Researcher: The target is a heavy-metal-associated domain-containing protein from a Nitrososphaerota archaeon.

Target sequence: MSGDARRLGLRIIGMSCASCAKIIRKELGKNGGIRDVKVNPILNAVYVDYQPEKISEEEIEEAVKKSGYEAVRLKGMKGRTVMPKGKGQSDSR

Starting minibinder: SMRAEIAMLIRKMEANLADIRVSIPNDPADDLKDLESVAKTILDTAYMLLGMVDDKDPLAKKIRKLIPQYKDVIRRLKDRIAELQ

Backbone model:
Amino acid sequence: MSGDARRLGLRIIGMSCASCAKIIRKELGKNGGIRDVKVNPILNAVYVDYQPEKISEEEIEEAVKKSGYEAVRLKGMKGRTVMPKGKGQSDSR
Amino acid sequence: SMRAEIAMLIRKMEANLADIRVSIPNDPADDLKDLESVAKTILDTAYMLLGMVDDKDPLAKKIRKLIPQYKDVIRRLKDRIAELQ
């Protein structure tokens, strides 16, 4: 289905502590189409689950840059489909 | 080197743990909800790093000491958020 969420992984340059996560989450939360944001200040990574029909990967990167950080896409995470496990599909095993 | 990189990540975990402990009594509930998510992510990273080092490596000992401390601050974050609701 075209409504499935996708996940974008970003390496964040200049992220130093947990409080940086609040700034990134706040900026991303201004955009429609963001389903979840996970911030890892240890690995300097942000993982964004988003609806590609509402927001693009480029728009997500730009939102992170507005927070004051440079962002580089993580290899192997680009364009991966995130399949939520709450839909009761019989072939989910 | 991989060992030096893991040691640096452990030091970041120690620093973030200290910051979270300060935040629990002082920050508003919305900020603490964000910190709870971050703390859970760090705990997952600690388990991943523990799998990358030999059990007898001093770095493994440091990671094993951090895991229960992160479990504790996650519990304290949940409790404090509930208090503030």

Modeller: All structures and outcomes here come from computation, not experiment.

Researcher: Do S37V and I42W, in the binder's second helix, make association with the target less stable?

Modeller: Yes, far less stable in the prediction, so the starting design remains the baseline. Binder Ser37 hydrogen-bonds to target Arg25, and binder Ile42 rests against target Pro41 and Ile42. Valine lacks the hydroxyl and tryptophan may be too bulky, but the variant has no reliable placement to check.

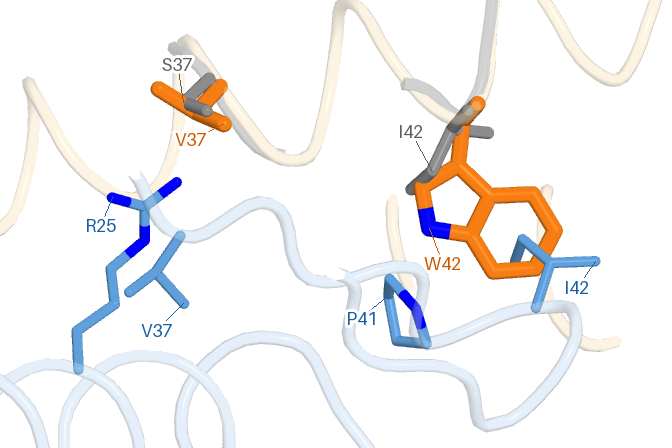
S37V and I42W overlaid on the earlier pose near target Arg25, Pro41 and Ile42, with old side chains gray, new ones orange and target residues blue. Dashes in these pictures mark polar contacts in a single prediction; the discussion ignores those that don't recur across predictions.

Researcher: Do D19E, in the first helix, and D27E, in the following loop, help or harm binding?

Modeller: They are predicted to help, and both enter the baseline. The aspartates only graze target Cys17 and Lys22. Binder Glu19 hydrogen-bonds to target Ser19 and the backbone of Ala18 and Ser19, while binder Glu27 forms a salt bridge with target Lys22. An extra methylene apparently brings each acid within reach, though their shares of the gain are unknown.

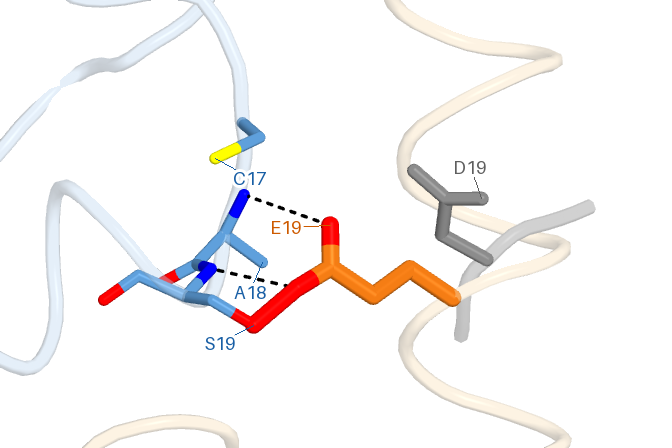
D19E beside target Cys17, Ala18 and Ser19.

Researcher: Is binding impaired by D34E and L35R in the second helix?

Modeller: Yes, predicted binding is severely impaired. Binder Glu34 keeps the salt bridge to target Arg25, but its packing shifts from Lys22 and Arg25 to Ala21. Binder Leu35 lies against target Ala18 and Lys22, whereas arginine just brushes Ala18, perhaps ill-suited to this positively charged helix.

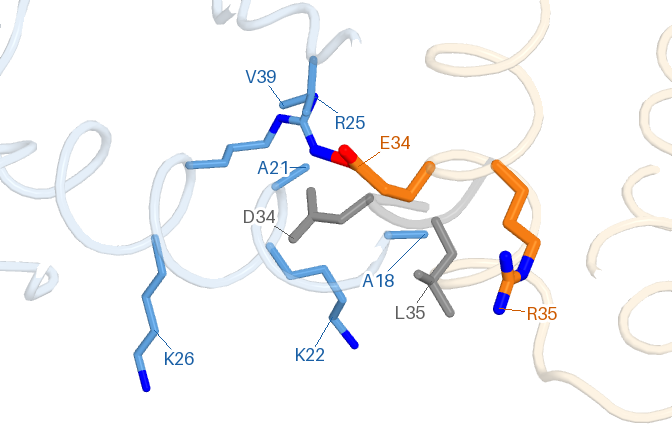
D34E and L35R near target Ala18, Ala21, Lys22 and Arg25.

Researcher: What do you predict for complex formation with E19D and the second-helix change V38Q?

Modeller: It is predicted to be strongly disfavoured. Binder Asp19 loses the glutamate's hydrogen bonds. Binder Gln38 still meets target Pro41 but trades Ala18 for Val39, putting a polar amide on a largely nonpolar patch. Either could contribute.

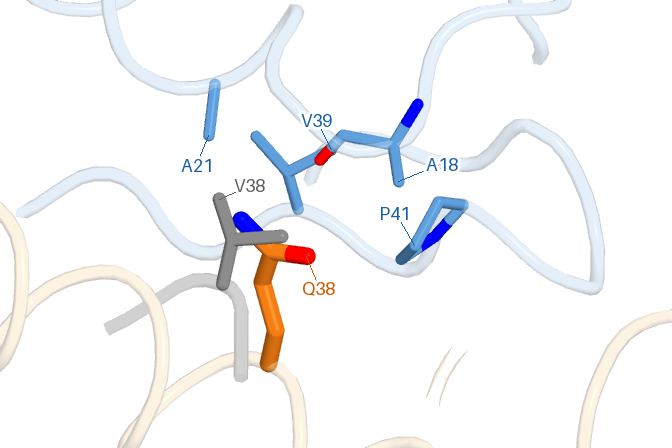
V38Q near target Ala18, Val39 and Pro41.

Researcher: Would D34W and S37D leave the design binding any differently from the baseline?

Modeller: Essentially no differently in the model, and the baseline stands. The binder gives up both Asp34's salt bridge and Ser37's hydrogen bond to target Arg25. However, Trp34 spreads over target Ala21, Lys22, Arg25 and Val39 and hydrogen-bonds to the target's Val37 backbone, while binder Asp31 picks up Arg25. These gains may offset the losses.

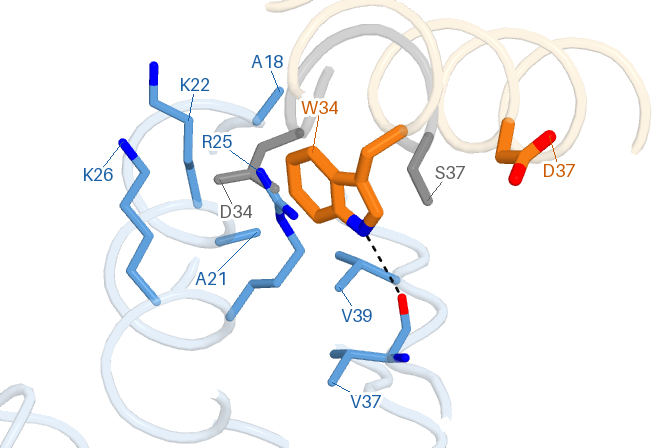
D34W and S37D near target Ala21, Lys22, Arg25, Val37 and Val39.

Researcher: Do E19Y and L35F make association less stable?

Modeller: Yes, it is predicted to be less stable. Binder Tyr19 touches target Ser19 without the glutamate's hydrogen bonds, and binder Phe35 keeps target Ala18 but swaps Lys22 for Ser19. The rings seem a poor replacement for what is lost.

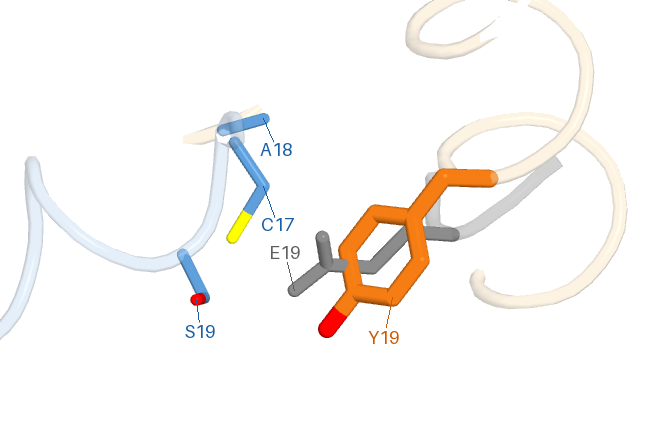
E19Y beside target Cys17, Ala18 and Ser19.

Researcher: Tell me plainly whether K12V, in the first helix, and I42Y help or harm.

Modeller: They greatly harm predicted binding, leaving no trustworthy arrangement of the complex. Binder Lys12 hydrogen-bonds to target Asn44 and the backbone of Pro41 and Ile42, which valine's side chain cannot do. A large ring at binder position 42 may also crowd the interface, but neither change is tested alone.

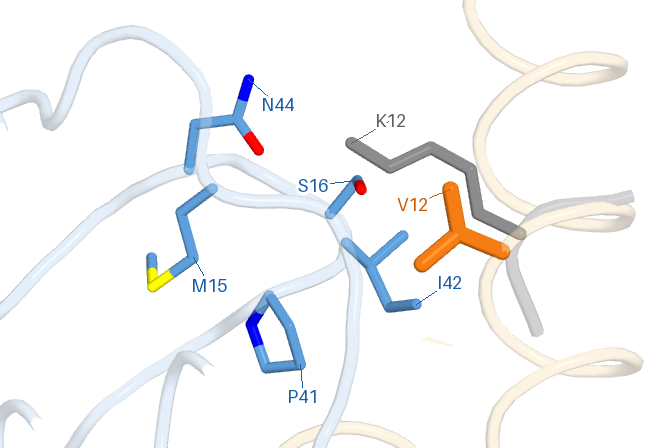
K12V overlaid on the earlier pose near target Ser16, Pro41, Ile42 and Asn44.

Researcher: Is binding impaired by E27D and D34E?

Modeller: Yes, modelled binding is impaired. Binder Asp27 no longer reaches target Lys22. Binder Glu34 again holds target Arg25 but slides toward Ala21, and binder Asp31 loses its salt bridge to target Lys26. Charges are unchanged, so placement probably matters.

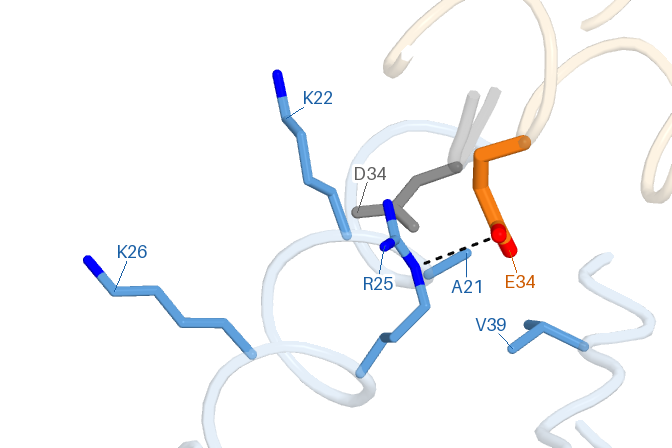
D34E near target Ala21, Lys22, Arg25 and Lys26.

Researcher: How would L9R, in the first helix, and E19D affect complex formation?

Modeller: It is predicted to be disfavoured. Binder Arg9 keeps leucine's contact with target Ile42 and adds Leu43, though it brings a charge to a nonpolar spot. The clearer loss is at binder position 19, where aspartate makes no lasting contact.

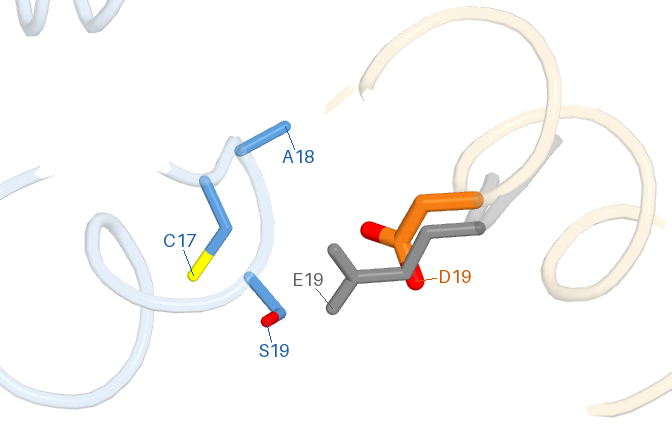
E19D beside target Cys17, Ala18 and Ser19.

Researcher: Would N16Y and E19Y, both in the first helix, alter binding?

Modeller: Yes, it is expected to be much weaker. Binder Asn16 hydrogen-bonds to the backbone of target Ser16 and Ala18, next to the bonds from binder Glu19. Both tyrosines lean on target Ala18, and Tyr16 also on Pro41, but those hydrogen bonds disappear. This stretch of target seems to need polar partners.

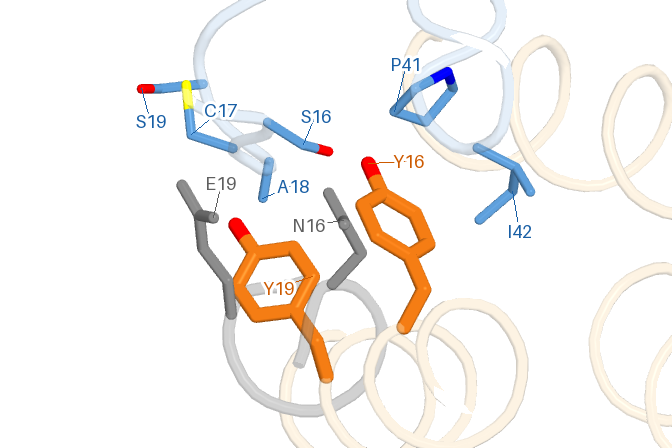
N16Y and E19Y near target Ser16, Ala18, Ser19 and Pro41.

Researcher: Do N16V and E27K make association less stable?

Modeller: Yes, much less stable by prediction. Binder Val16 only skims target Ala18 and Ile42, without the amide's backbone bonds. Binder Lys27 loses the salt bridge to target Lys22 and may be repelled by it.

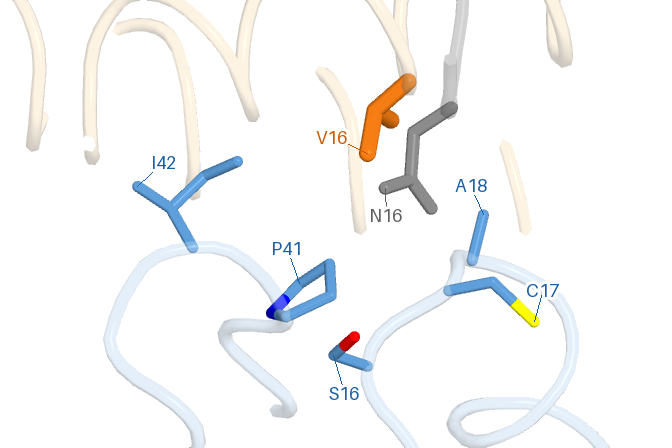
N16V near target Ser16, Cys17, Ala18 and Ile42.

Researcher: Do V38I and T41V, in the second helix, help or harm?

Modeller: They help predicted binding, and both join the baseline. Binder Ile38 keeps target Pro41 and exchanges Ala18 for Ala21 and Lys22. Binder Val41 keeps threonine's contact with target Asn40 and adds Lys38. Slightly more hydrocarbon plausibly fills this region better, though the credit belongs to the pair.

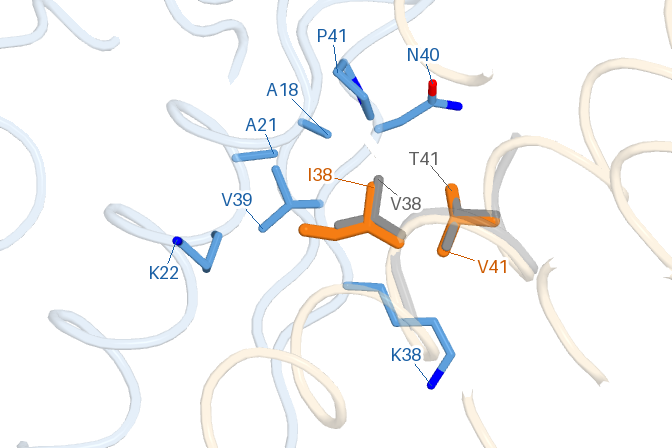
V38I and T41V near target Ala21, Lys22, Lys38, Asn40 and Pro41.

Researcher: Is binding impaired by L9I and K12R?

Modeller: Yes, impaired in the prediction. Binder Ile9 meets target Ile42 and Leu43 just as leucine does. Binder Arg12 retains lysine's hydrogen bonds except the one to the target's Pro41 backbone. Lysine's compact tip may fit this loop better, though a cost from Ile9 cannot be excluded.

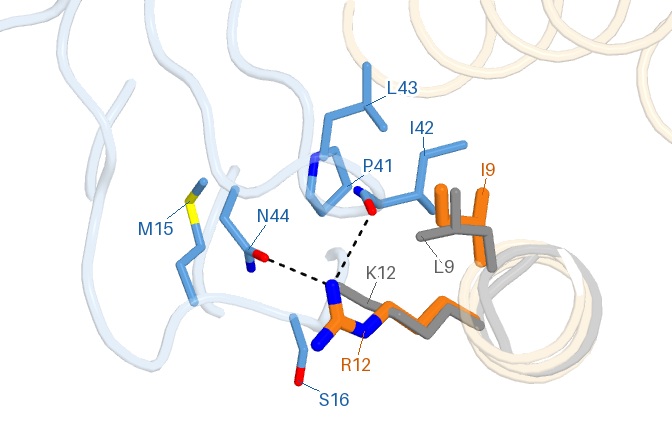
L9I and K12R near target Pro41, Ile42, Leu43 and Asn44.

Researcher: What do you predict for complex formation with D34R and I38F?

Modeller: It is predicted to be heavily disfavoured, with no dependable docking. In the baseline, binder Asp34 pairs with target Arg25 and Lys26, so arginine could be repelled. Phenylalanine may also overfill the space binder Ile38 occupies.

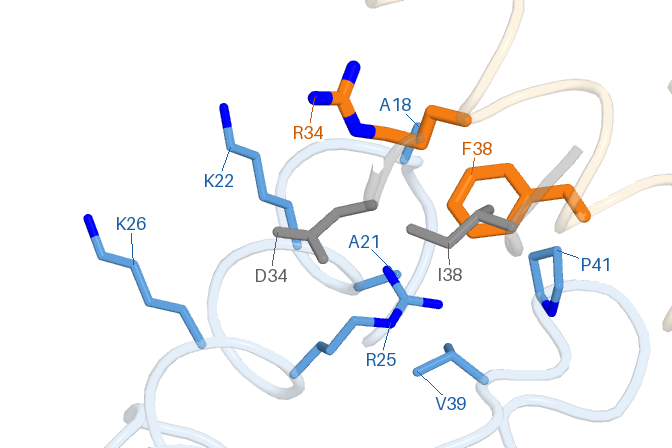
D34R and I38F near target Ala21, Lys22, Arg25, Lys26 and Pro41.

Researcher: Would D34K and the third-helix change V73L make the design bind differently?

Modeller: Yes, more weakly in the model. Binder Lys34 lies against target Lys22, Arg25 and Lys26 without salt bridges, and binder Ser37 loses target Arg25. Binder position 73 stays out of the interface, making charge reversal the likelier cause, although an effect on folding is possible.

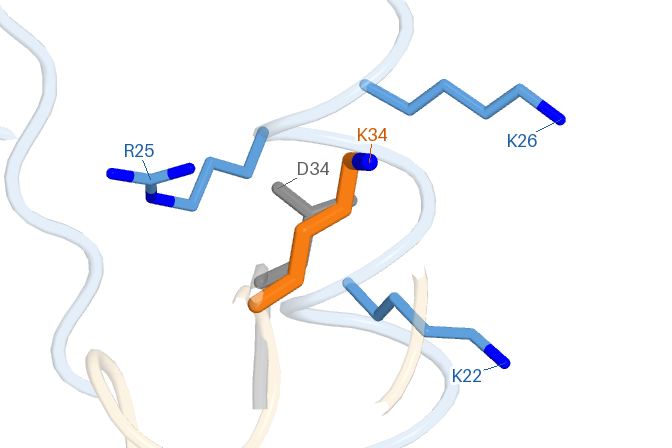
D34K near target Lys22, Arg25 and Lys26.

Researcher: Do E19V and the second-helix change D31W make association less stable?

Modeller: Yes, predicted stability falls sharply. Binder Val19 loses hold of target Ala18 and Ser19. Binder Trp31 still touches target Lys22 but cannot replace aspartate's salt bridges to Lys22 and Lys26. Polar anchoring thus weakens on both helices.

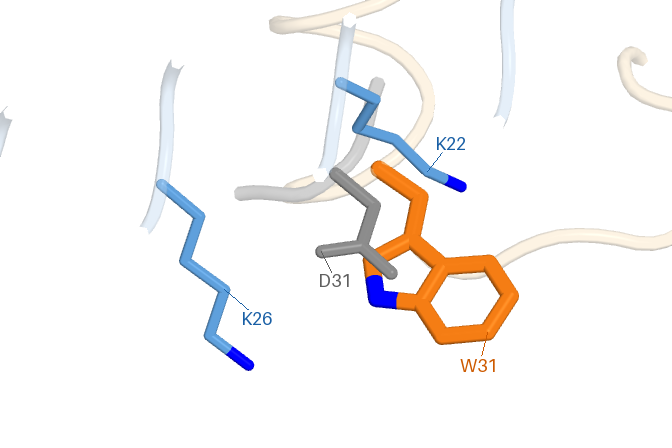
D31W near target Lys22 and Lys26.

Researcher: Do D31P and D34N help or harm?

Modeller: They do considerable harm to computed binding. Binder Pro31 scarcely meets target Lys22, and binder Asn34 makes only a hydrogen bond to target Arg25. Their salt bridges are gone, and proline may disturb the helix. Binder Asn16 and Glu19 also lose some bonding to the target's backbone.

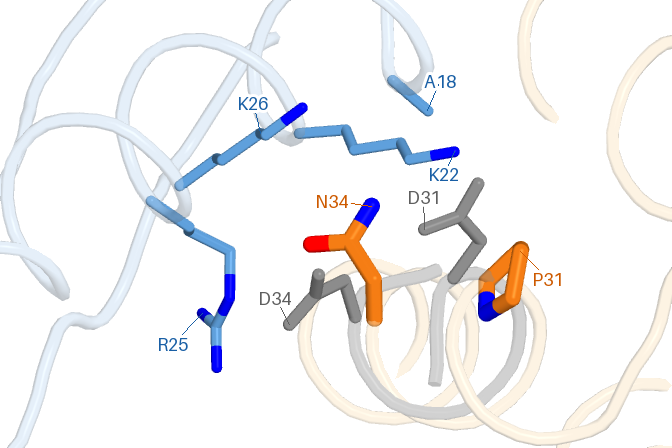
D31P and D34N near target Lys22, Arg25 and Lys26.

Researcher: Is binding impaired by E19D and V41I?

Modeller: Yes, predicted binding is badly impaired. Binder Asp19 keeps a hydrogen bond to target Ser19 but loses the backbone bonds, and binder Asn16 loses its bond to target Ser16. Binder Ile41 meets target Lys38 and Asn40 as valine does, so the contacts don't reveal whether its bulk adds to the loss.

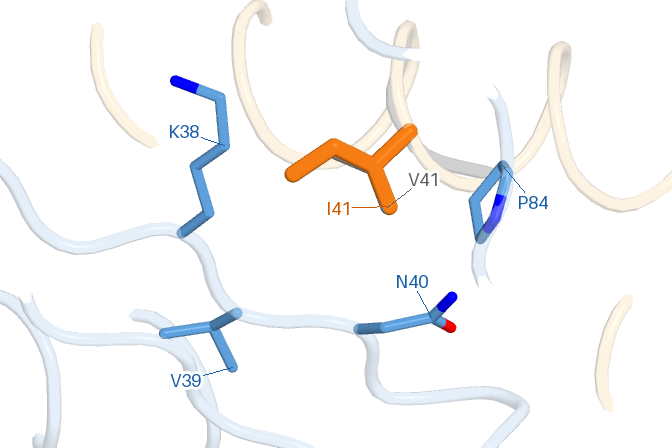
V41I near target Lys38 and Asn40, with the old binder overlaid on the new pose.

Researcher: Which design comes out best?

Modeller: The one carrying D19E, D27E, V38I and T41V. It is predicted to bind far better than the start, with a confidently modelled interface.

Final sequence: SMRAEIAMLIRKMEANLAEIRVSIPNEPADDLKDLESIAKVILDTAYMLLGMVDDKDPLAKKIRKLIPQYKDVIRRLKDRIAELQ

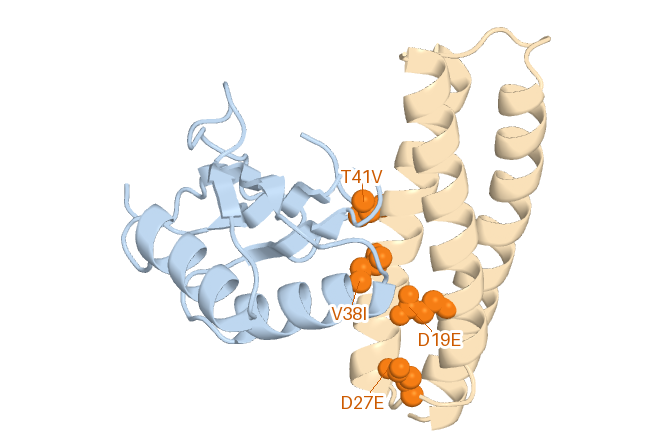
The final complex, with the target pale blue, the binder pale orange and side chains that differ from the start as orange spheres.

Researcher: What does this target want from a binder?

Modeller: The predictions favour polar partners for the target's loop backbones: binder Asn16 and Glu19 for target Ser16 to Ser19, and binder Lys12 for target Pro41, Ile42 and Asn44. For target Lys22, Arg25 and Lys26, they favour acids of suitable length, namely binder Glu27, Asp31 and Asp34, although Trp34 paired with Asp37 is tolerated. They also favour moderate aliphatic side chains, with binder Leu35, Ile38 and Val41 covering the surface from target Ala18 and Ala21 across to Lys38 and Pro41, and binder Leu9 and Ile42 against target Ile42.

Since every trial pairs two changes, individual preferences remain inferences. Still, the predictions argue against shortening the binder's glutamates at 19 and 27, replacing its backbone-bonding residues, facing the target's basic helix with positive charges, or placing aromatic rings at binder positions 35, 38 and 42.